Target: DUF427 domain-containing protein from *Pyricularia oryzae*
Target sequence: MPTCKATASVDGQTIAETTEWEEVEGNVYFPPQAVRKDEYFTDTDLHTHCPWKGDASYYTITVGGKKLDNAAWYYPTPKAEAQNIKDYVAFCKSLPGMLLLALRKPVNSRT
Starting binder, the first current lead: MREIDEDASFESKLEFIREELEEVKNEKNPAVQEHQFSDLYGYVMRFALKHYGSKSKEKRKIIEKIFDEYKRKIEAQ

No experiment stands behind these notes: the structures are modelled, and every effect on binding is a presumably reasonable estimate from a prediction model.

Trial 1 made the change E3->Q in the current lead and is predicted to be harmless, with no real difference either way. Binder residue 3 sits in the loop near the start of the chain. E3 hydrogen-bonded to the target's H49, lay against it, and formed a salt bridge with the target's K79. Q3 kept both contacts with H49 but, being uncharged, lost the salt bridge. That charge pair probably contributed little here. The lead stayed as it was.

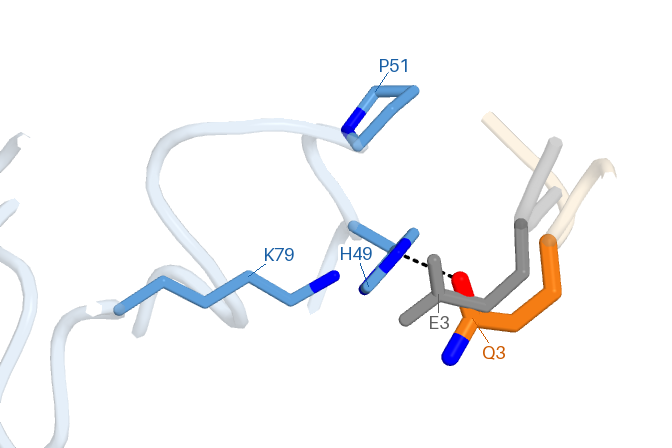
Close-up of E3->Q near target residues H49, P51 and K79, with the old side chain in gray, the new one in orange and the target in blue. In every panel, a dashed line is a polar contact in that particular model; some don't hold up in repeat predictions, and the text doesn't count them.

Trial 2 tested the change E3->L at the same loop position, again with no appreciable effect computed. The greasy L3 still rested against the target's H49, but it had neither the hydrogen bond to H49 nor the salt bridge with K79. Since Q and L were both tolerated, the polar contacts of E3 seem to be worth little to the predicted binding. The lead was kept.

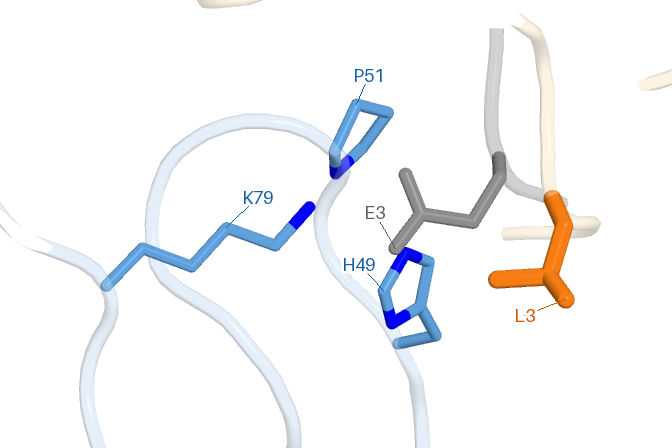
Close-up of E3->L near target residues H49, P51 and K79.

Trial 3 combined the changes R2->V, N29->K and H35->M, and together they are expected to hurt badly. In the second helix, H35 had hydrogen-bonded to the target's Y58, W73 and Y75 while lying against W73. M35 touched T48 and W73 but made none of those hydrogen bonds, as expected of a side chain that is nearly nonpolar. N29, in the loop before that helix, had hydrogen-bonded to the backbone of the target's D69; K29 only grazed L46 and N70. R2, a marginal contact before, remained one as V2. The contacts of M1 and E3 with H49 weakened too. The three changes cannot be separated, and the lead did not move.

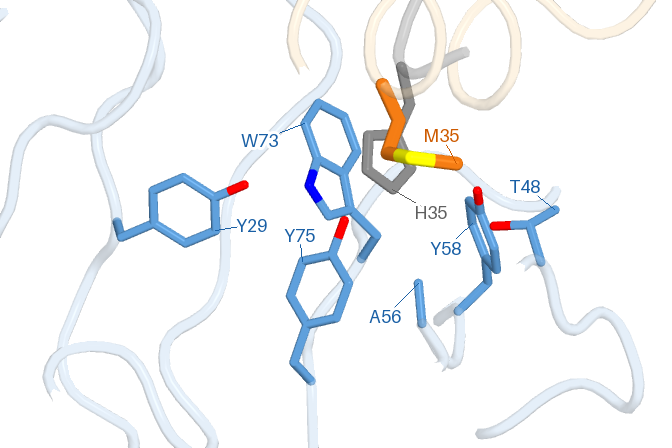
Close-up of H35->M near target residues Y29, T48, A56, Y58, W73 and Y75.

Trial 4 brought in E3->A, A31->H and R46->T together, a set computed to be strongly unfavorable. In the lead, A31 on the second helix nestled against the target's A71, C92 and L95, and R46, further along that helix, lay on W52 and paired with E81. The model did not place this variant with confidence, so its new contacts cannot be read. The larger H31 may have crowded a tight spot, but the trial does not isolate it. The lead was unchanged.

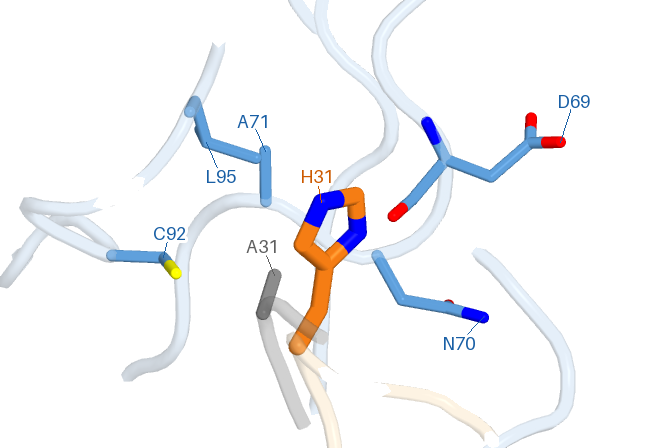
Close-up of A31->H near target residues D69, N70, A71, C92 and L95.

Trial 5 carried the changes R2->Q, D39->V and G42->R, which are jointly predicted to be harmful. D39, on the second helix, had a salt bridge with the target's K53, a hydrogen bond to Y75 and contact with C50, despite the like charge of E25 nearby. V39 kept only C50. R42 now lay against E25, which G42 had only brushed, and Q2 lost R2's slight touch on the target. Losing the negative charge opposite K53 is a likely part of the cost, though the changes came as a set. The lead remained in place.

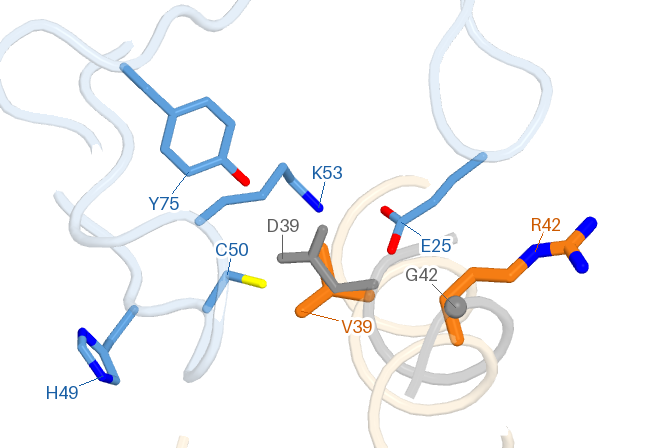
Close-up of D39->V and G42->R near target residues E25, H49, C50, K53 and Y75.

Trial 6 made the single change H35->Y, and it is computed to be unfavorable. Y35 kept the hydrogen bond to the target's Y75 and lay against Y58 and W73, but the hydrogen bonds H35 had made to Y58 and W73 were gone. Elsewhere, the binder's E34 lost its salt bridge with the target's K93, while K50 gained one with E81. An aromatic ring alone apparently does not replace H35, perhaps because fewer of its polar partners are satisfied. The lead was retained.

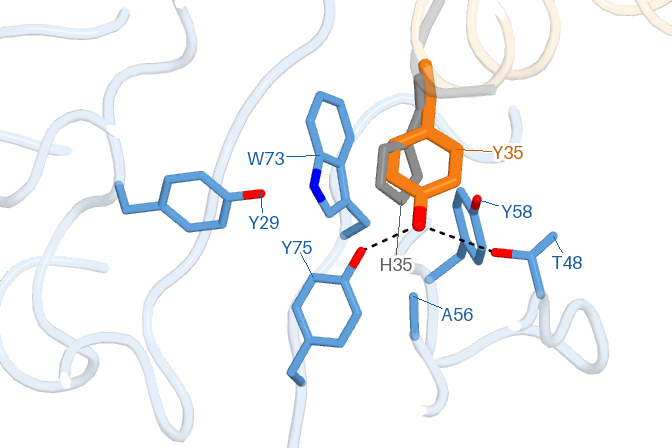
Close-up of H35->Y near target residues Y29, T48, A56, Y58, W73 and Y75.

Trial 7 joined A31->Q, E34->W and G42->Y, and the set is expected to hurt severely. E34, on the second helix, had been among the busiest binder residues, with a salt bridge to the target's K93 and hydrogen bonds to S94 and to the backbone of K93 and S94. W34 cannot carry that negative charge, which may explain part of the loss. Q31 and Y42 were also bulkier than the residues they replaced. With no trustworthy placement of the variant, the blame cannot be divided. The lead stood.

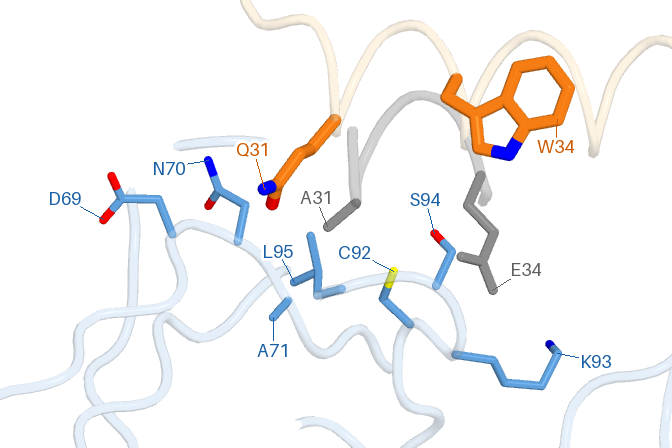
Close-up of A31->Q and E34->W, with the variant laid onto the earlier design's pose, near target residues D69, N70, A71, C92, K93, S94 and L95.

Trial 8 put R2->T, I4->E and R46->E into the current lead, and a large loss is predicted. I4, in the opening loop, had rested on the target's P51, and R46 had covered W52 and paired with E81. None of the three new side chains held a steady contact with the target. The binder's M1 also let go of H49 and P51. R46->E put a negative charge where a positive one had faced E81, a plausible contributor among three. The lead was not replaced.

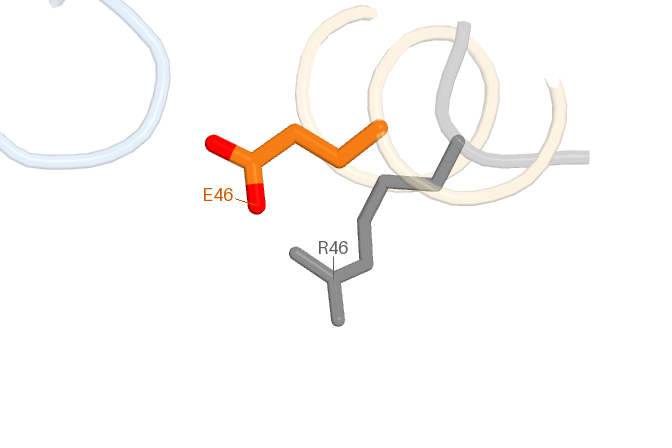
Close-up of R46->E, with the old binder laid onto the new pose; no target residue is close enough to be drawn.

Trial 9 made the change D39->Y alone, and it is predicted to be very harmful. Y39 gained a hydrogen bond to the backbone of the target's H49 and lay against H49, C50 and P51, yet it gave up D39's salt bridge with K53 and its hydrogen bond to Y75. The binder's M1 and E3 lost their hydrogen bonds to H49 as well. More surface contact evidently did not make up for the missing negative charge. The lead was kept.

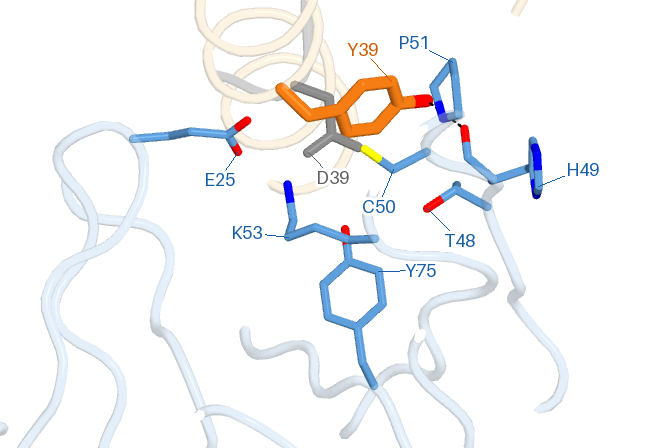
Close-up of D39->Y near target residues E25, T48, H49, C50, P51, K53 and Y75.

Trial 10 combined P30->V, S38->D and Y43->G, all on the second helix, and the set is computed to be favorable by a clear margin. V30 kept P30's contact with the target's L95. D38 kept S38's hydrogen bond to N27 and added a salt bridge with K93, where opposite charges meet. G43, like Y43 before it, made only slight contact. E3 swapped its polar contacts for P51. The new salt bridge is an attractive explanation, but the trial does not separate the changes. All three were carried forward, and this design became the current lead.

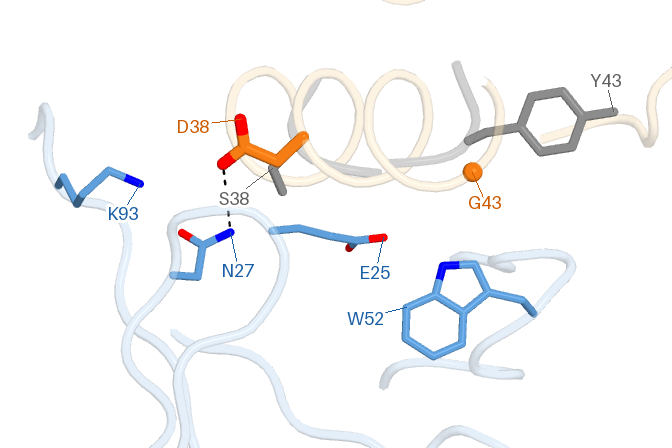
Close-up of S38->D and Y43->G near target residues E25, N27, W52 and K93.

Trial 11 made the change L49->I in the new lead, and it is expected to make essentially no difference. Position 49 lies further along the second helix, and neither L49 nor I49 held a steady contact with the target. A swap between two greasy side chains of similar size, away from the interface, would be expected to matter little. The lead stayed.

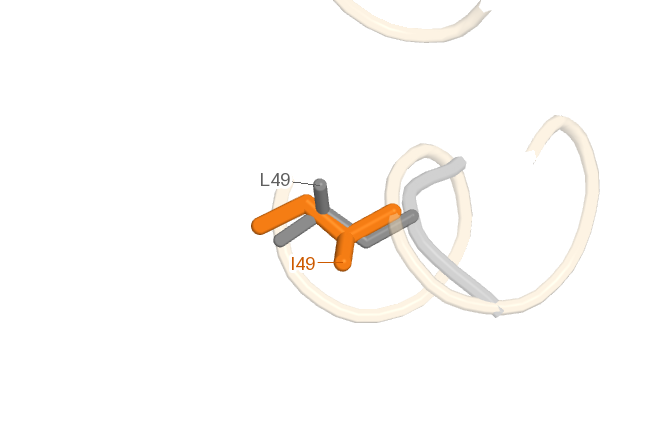
Close-up of L49->I; no target residue is close enough to be drawn.

Trial 12 tested E34->M, D38->L and G42->P as a set, which is predicted to be highly harmful. E34 and D38 both formed salt bridges with the target's K93, and D38 also hydrogen-bonded to N27. M34 and L38 have no charge to offer K93, and P42 put a residue that commonly disrupts helices into the second helix. The variant's placement was too uncertain to show which mattered most. The lead was unaltered.

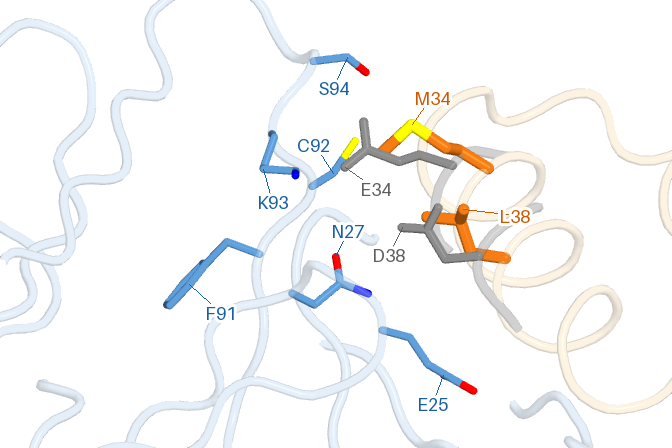
Close-up of E34->M and D38->L near target residues E25, N27, F91, C92, K93 and S94.

Trial 13 introduced A31->W, V32->N and D39->N, and together they are expected to hurt a great deal. A31 sat against the target's A71 and C92, V32 covered L46 and Y58, and D39 paired with K53. The set put a very large side chain at 31, a polar one at 32 and an uncharged one at 39. Any of these could be costly, but no reliable pose was available to tell them apart. The lead held.

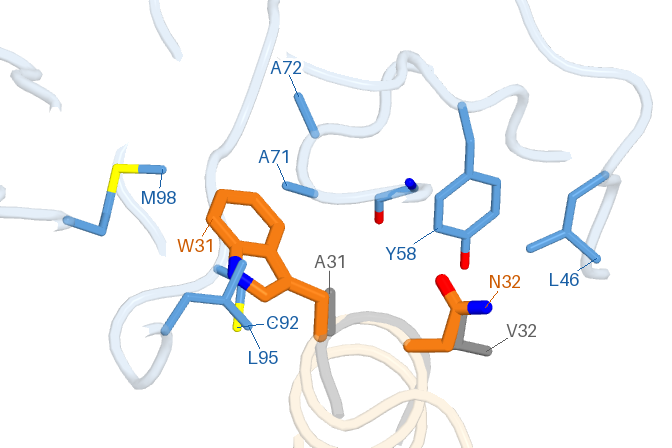
Close-up of A31->W and V32->N, with the variant laid onto the earlier design's pose, near target residues L46, Y58, N70, A71, A72, C92, L95 and M98.

Trial 14 made the change G43->Y, restoring the starting residue at that position, and it is predicted to be helpful, by a clear step. G43 had only skimmed the target's E25 and W52, whereas Y43 lay against P51 and W52, and the binder's V32 also reached N70. An aromatic side chain probably suits this greasy patch better than none. The change was carried forward, giving a new current lead.

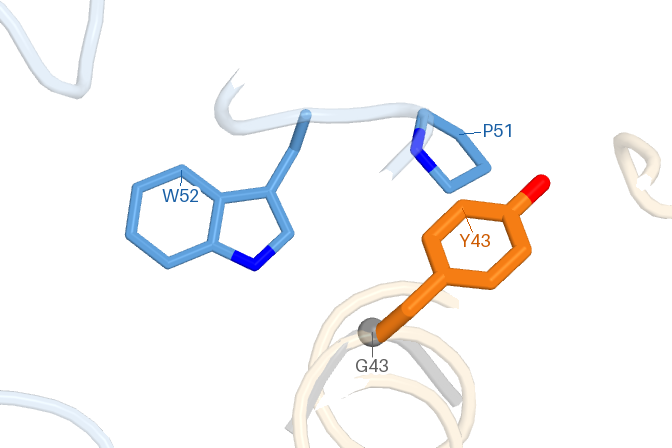
Close-up of G43->Y near target residues P51 and W52.

Trial 15 made the change A31->S, computed to be neutral. S31 kept A31's contact with the target's C92 but lost the one with A71. S is only slightly larger than A, so the spot appears to accept a small side chain even when it is polar. The lead was left alone.

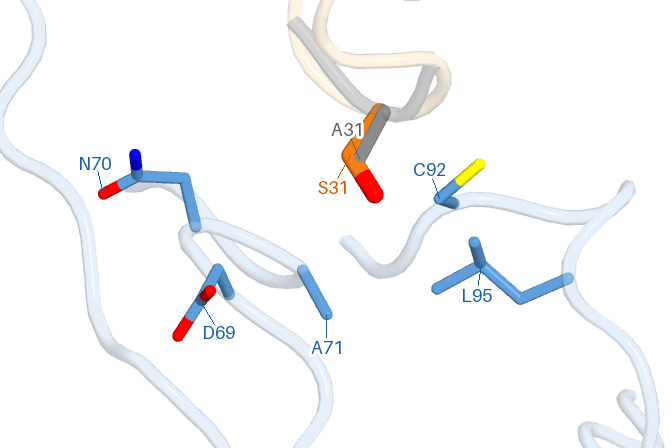
Close-up of A31->S near target residues D69, N70, A71, C92 and L95.

Trial 16 made the change G42->D, and it is computed to be severely unfavorable. D42 gained contact with the target's E25 and W52 and a hydrogen bond to W52, where G42 had barely met either. It also set a negative charge beside the negative E25, which may have outweighed those gains. The lead persisted.

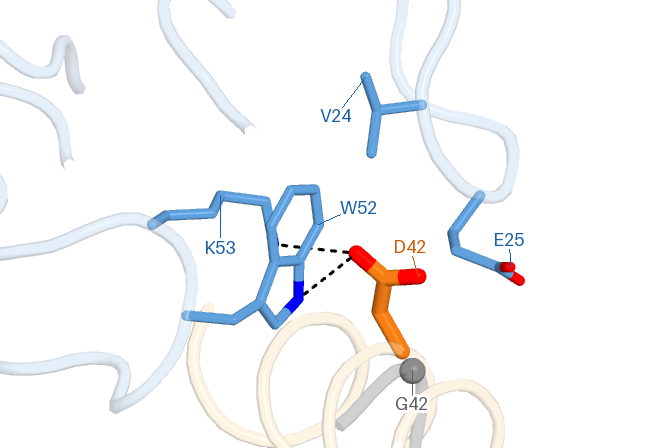
Close-up of G42->D near target residues V24, E25, W52 and K53.

Trial 17 made the change D39->Q, and it is expected to hurt, though less than D39->Y did. Q39 still touched the target's C50 and hydrogen-bonded to K53 and Y75, so what it chiefly lacked was the charge that D39 offered K53. The contacts of V32 with Y58 and of H35 with Y75 also disappeared. The lead from trial 14 was therefore the overall best, and it is predicted to bind far better than the starting design. It differs from the start only by P30->V and S38->D.

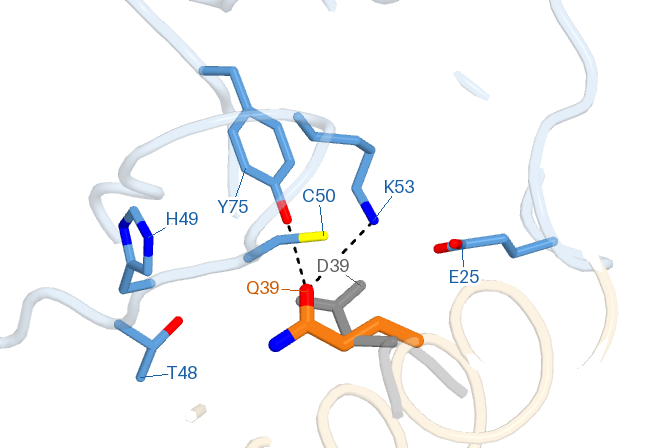
Close-up of D39->Q near target residues E25, T48, H49, C50, K53 and Y75.

Final binder: MREIDEDASFESKLEFIREELEEVKNEKNVAVQEHQFDDLYGYVMRFALKHYGSKSKEKRKIIEKIFDEYKRKIEAQ

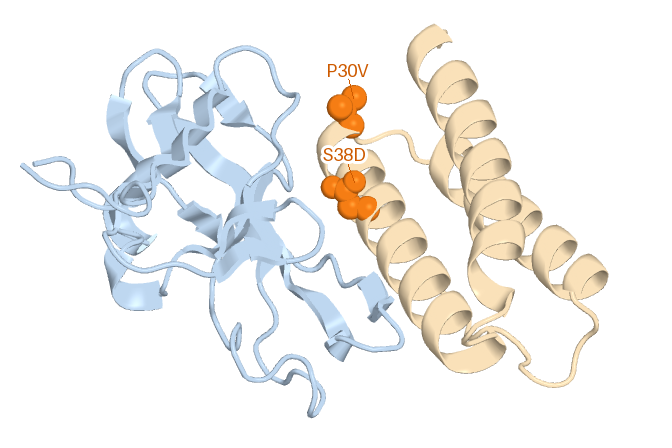
The whole final complex, with the target in pale blue, the binder in pale orange, and the side chains that differ from the start as orange spheres.

The predictions favor a binder whose second helix carries most of the interface and matches the target's charges. Position 39 wants a negative side chain facing the target's K53: Q and Y each lost alone, and V and N lost within sets. Position 35 favors H, which reaches Y58, W73 and Y75 together; Y was worse alone. Near K93, negative side chains at 34 and 38 look suitable, but E34 was never tested singly, and the gain with D38 is shared with V30. Position 31 should stay small, since S was tolerated while H, Q and W appeared only in failing sets. Position 43 favors an aromatic Y over P51 and W52. Position 42 is best left as G, and a negative charge there, beside E25, is to be avoided. A positive R46 facing E81 also seems worth keeping, though its replacements were never isolated. Position 3 is forgiving, at least toward Q and L.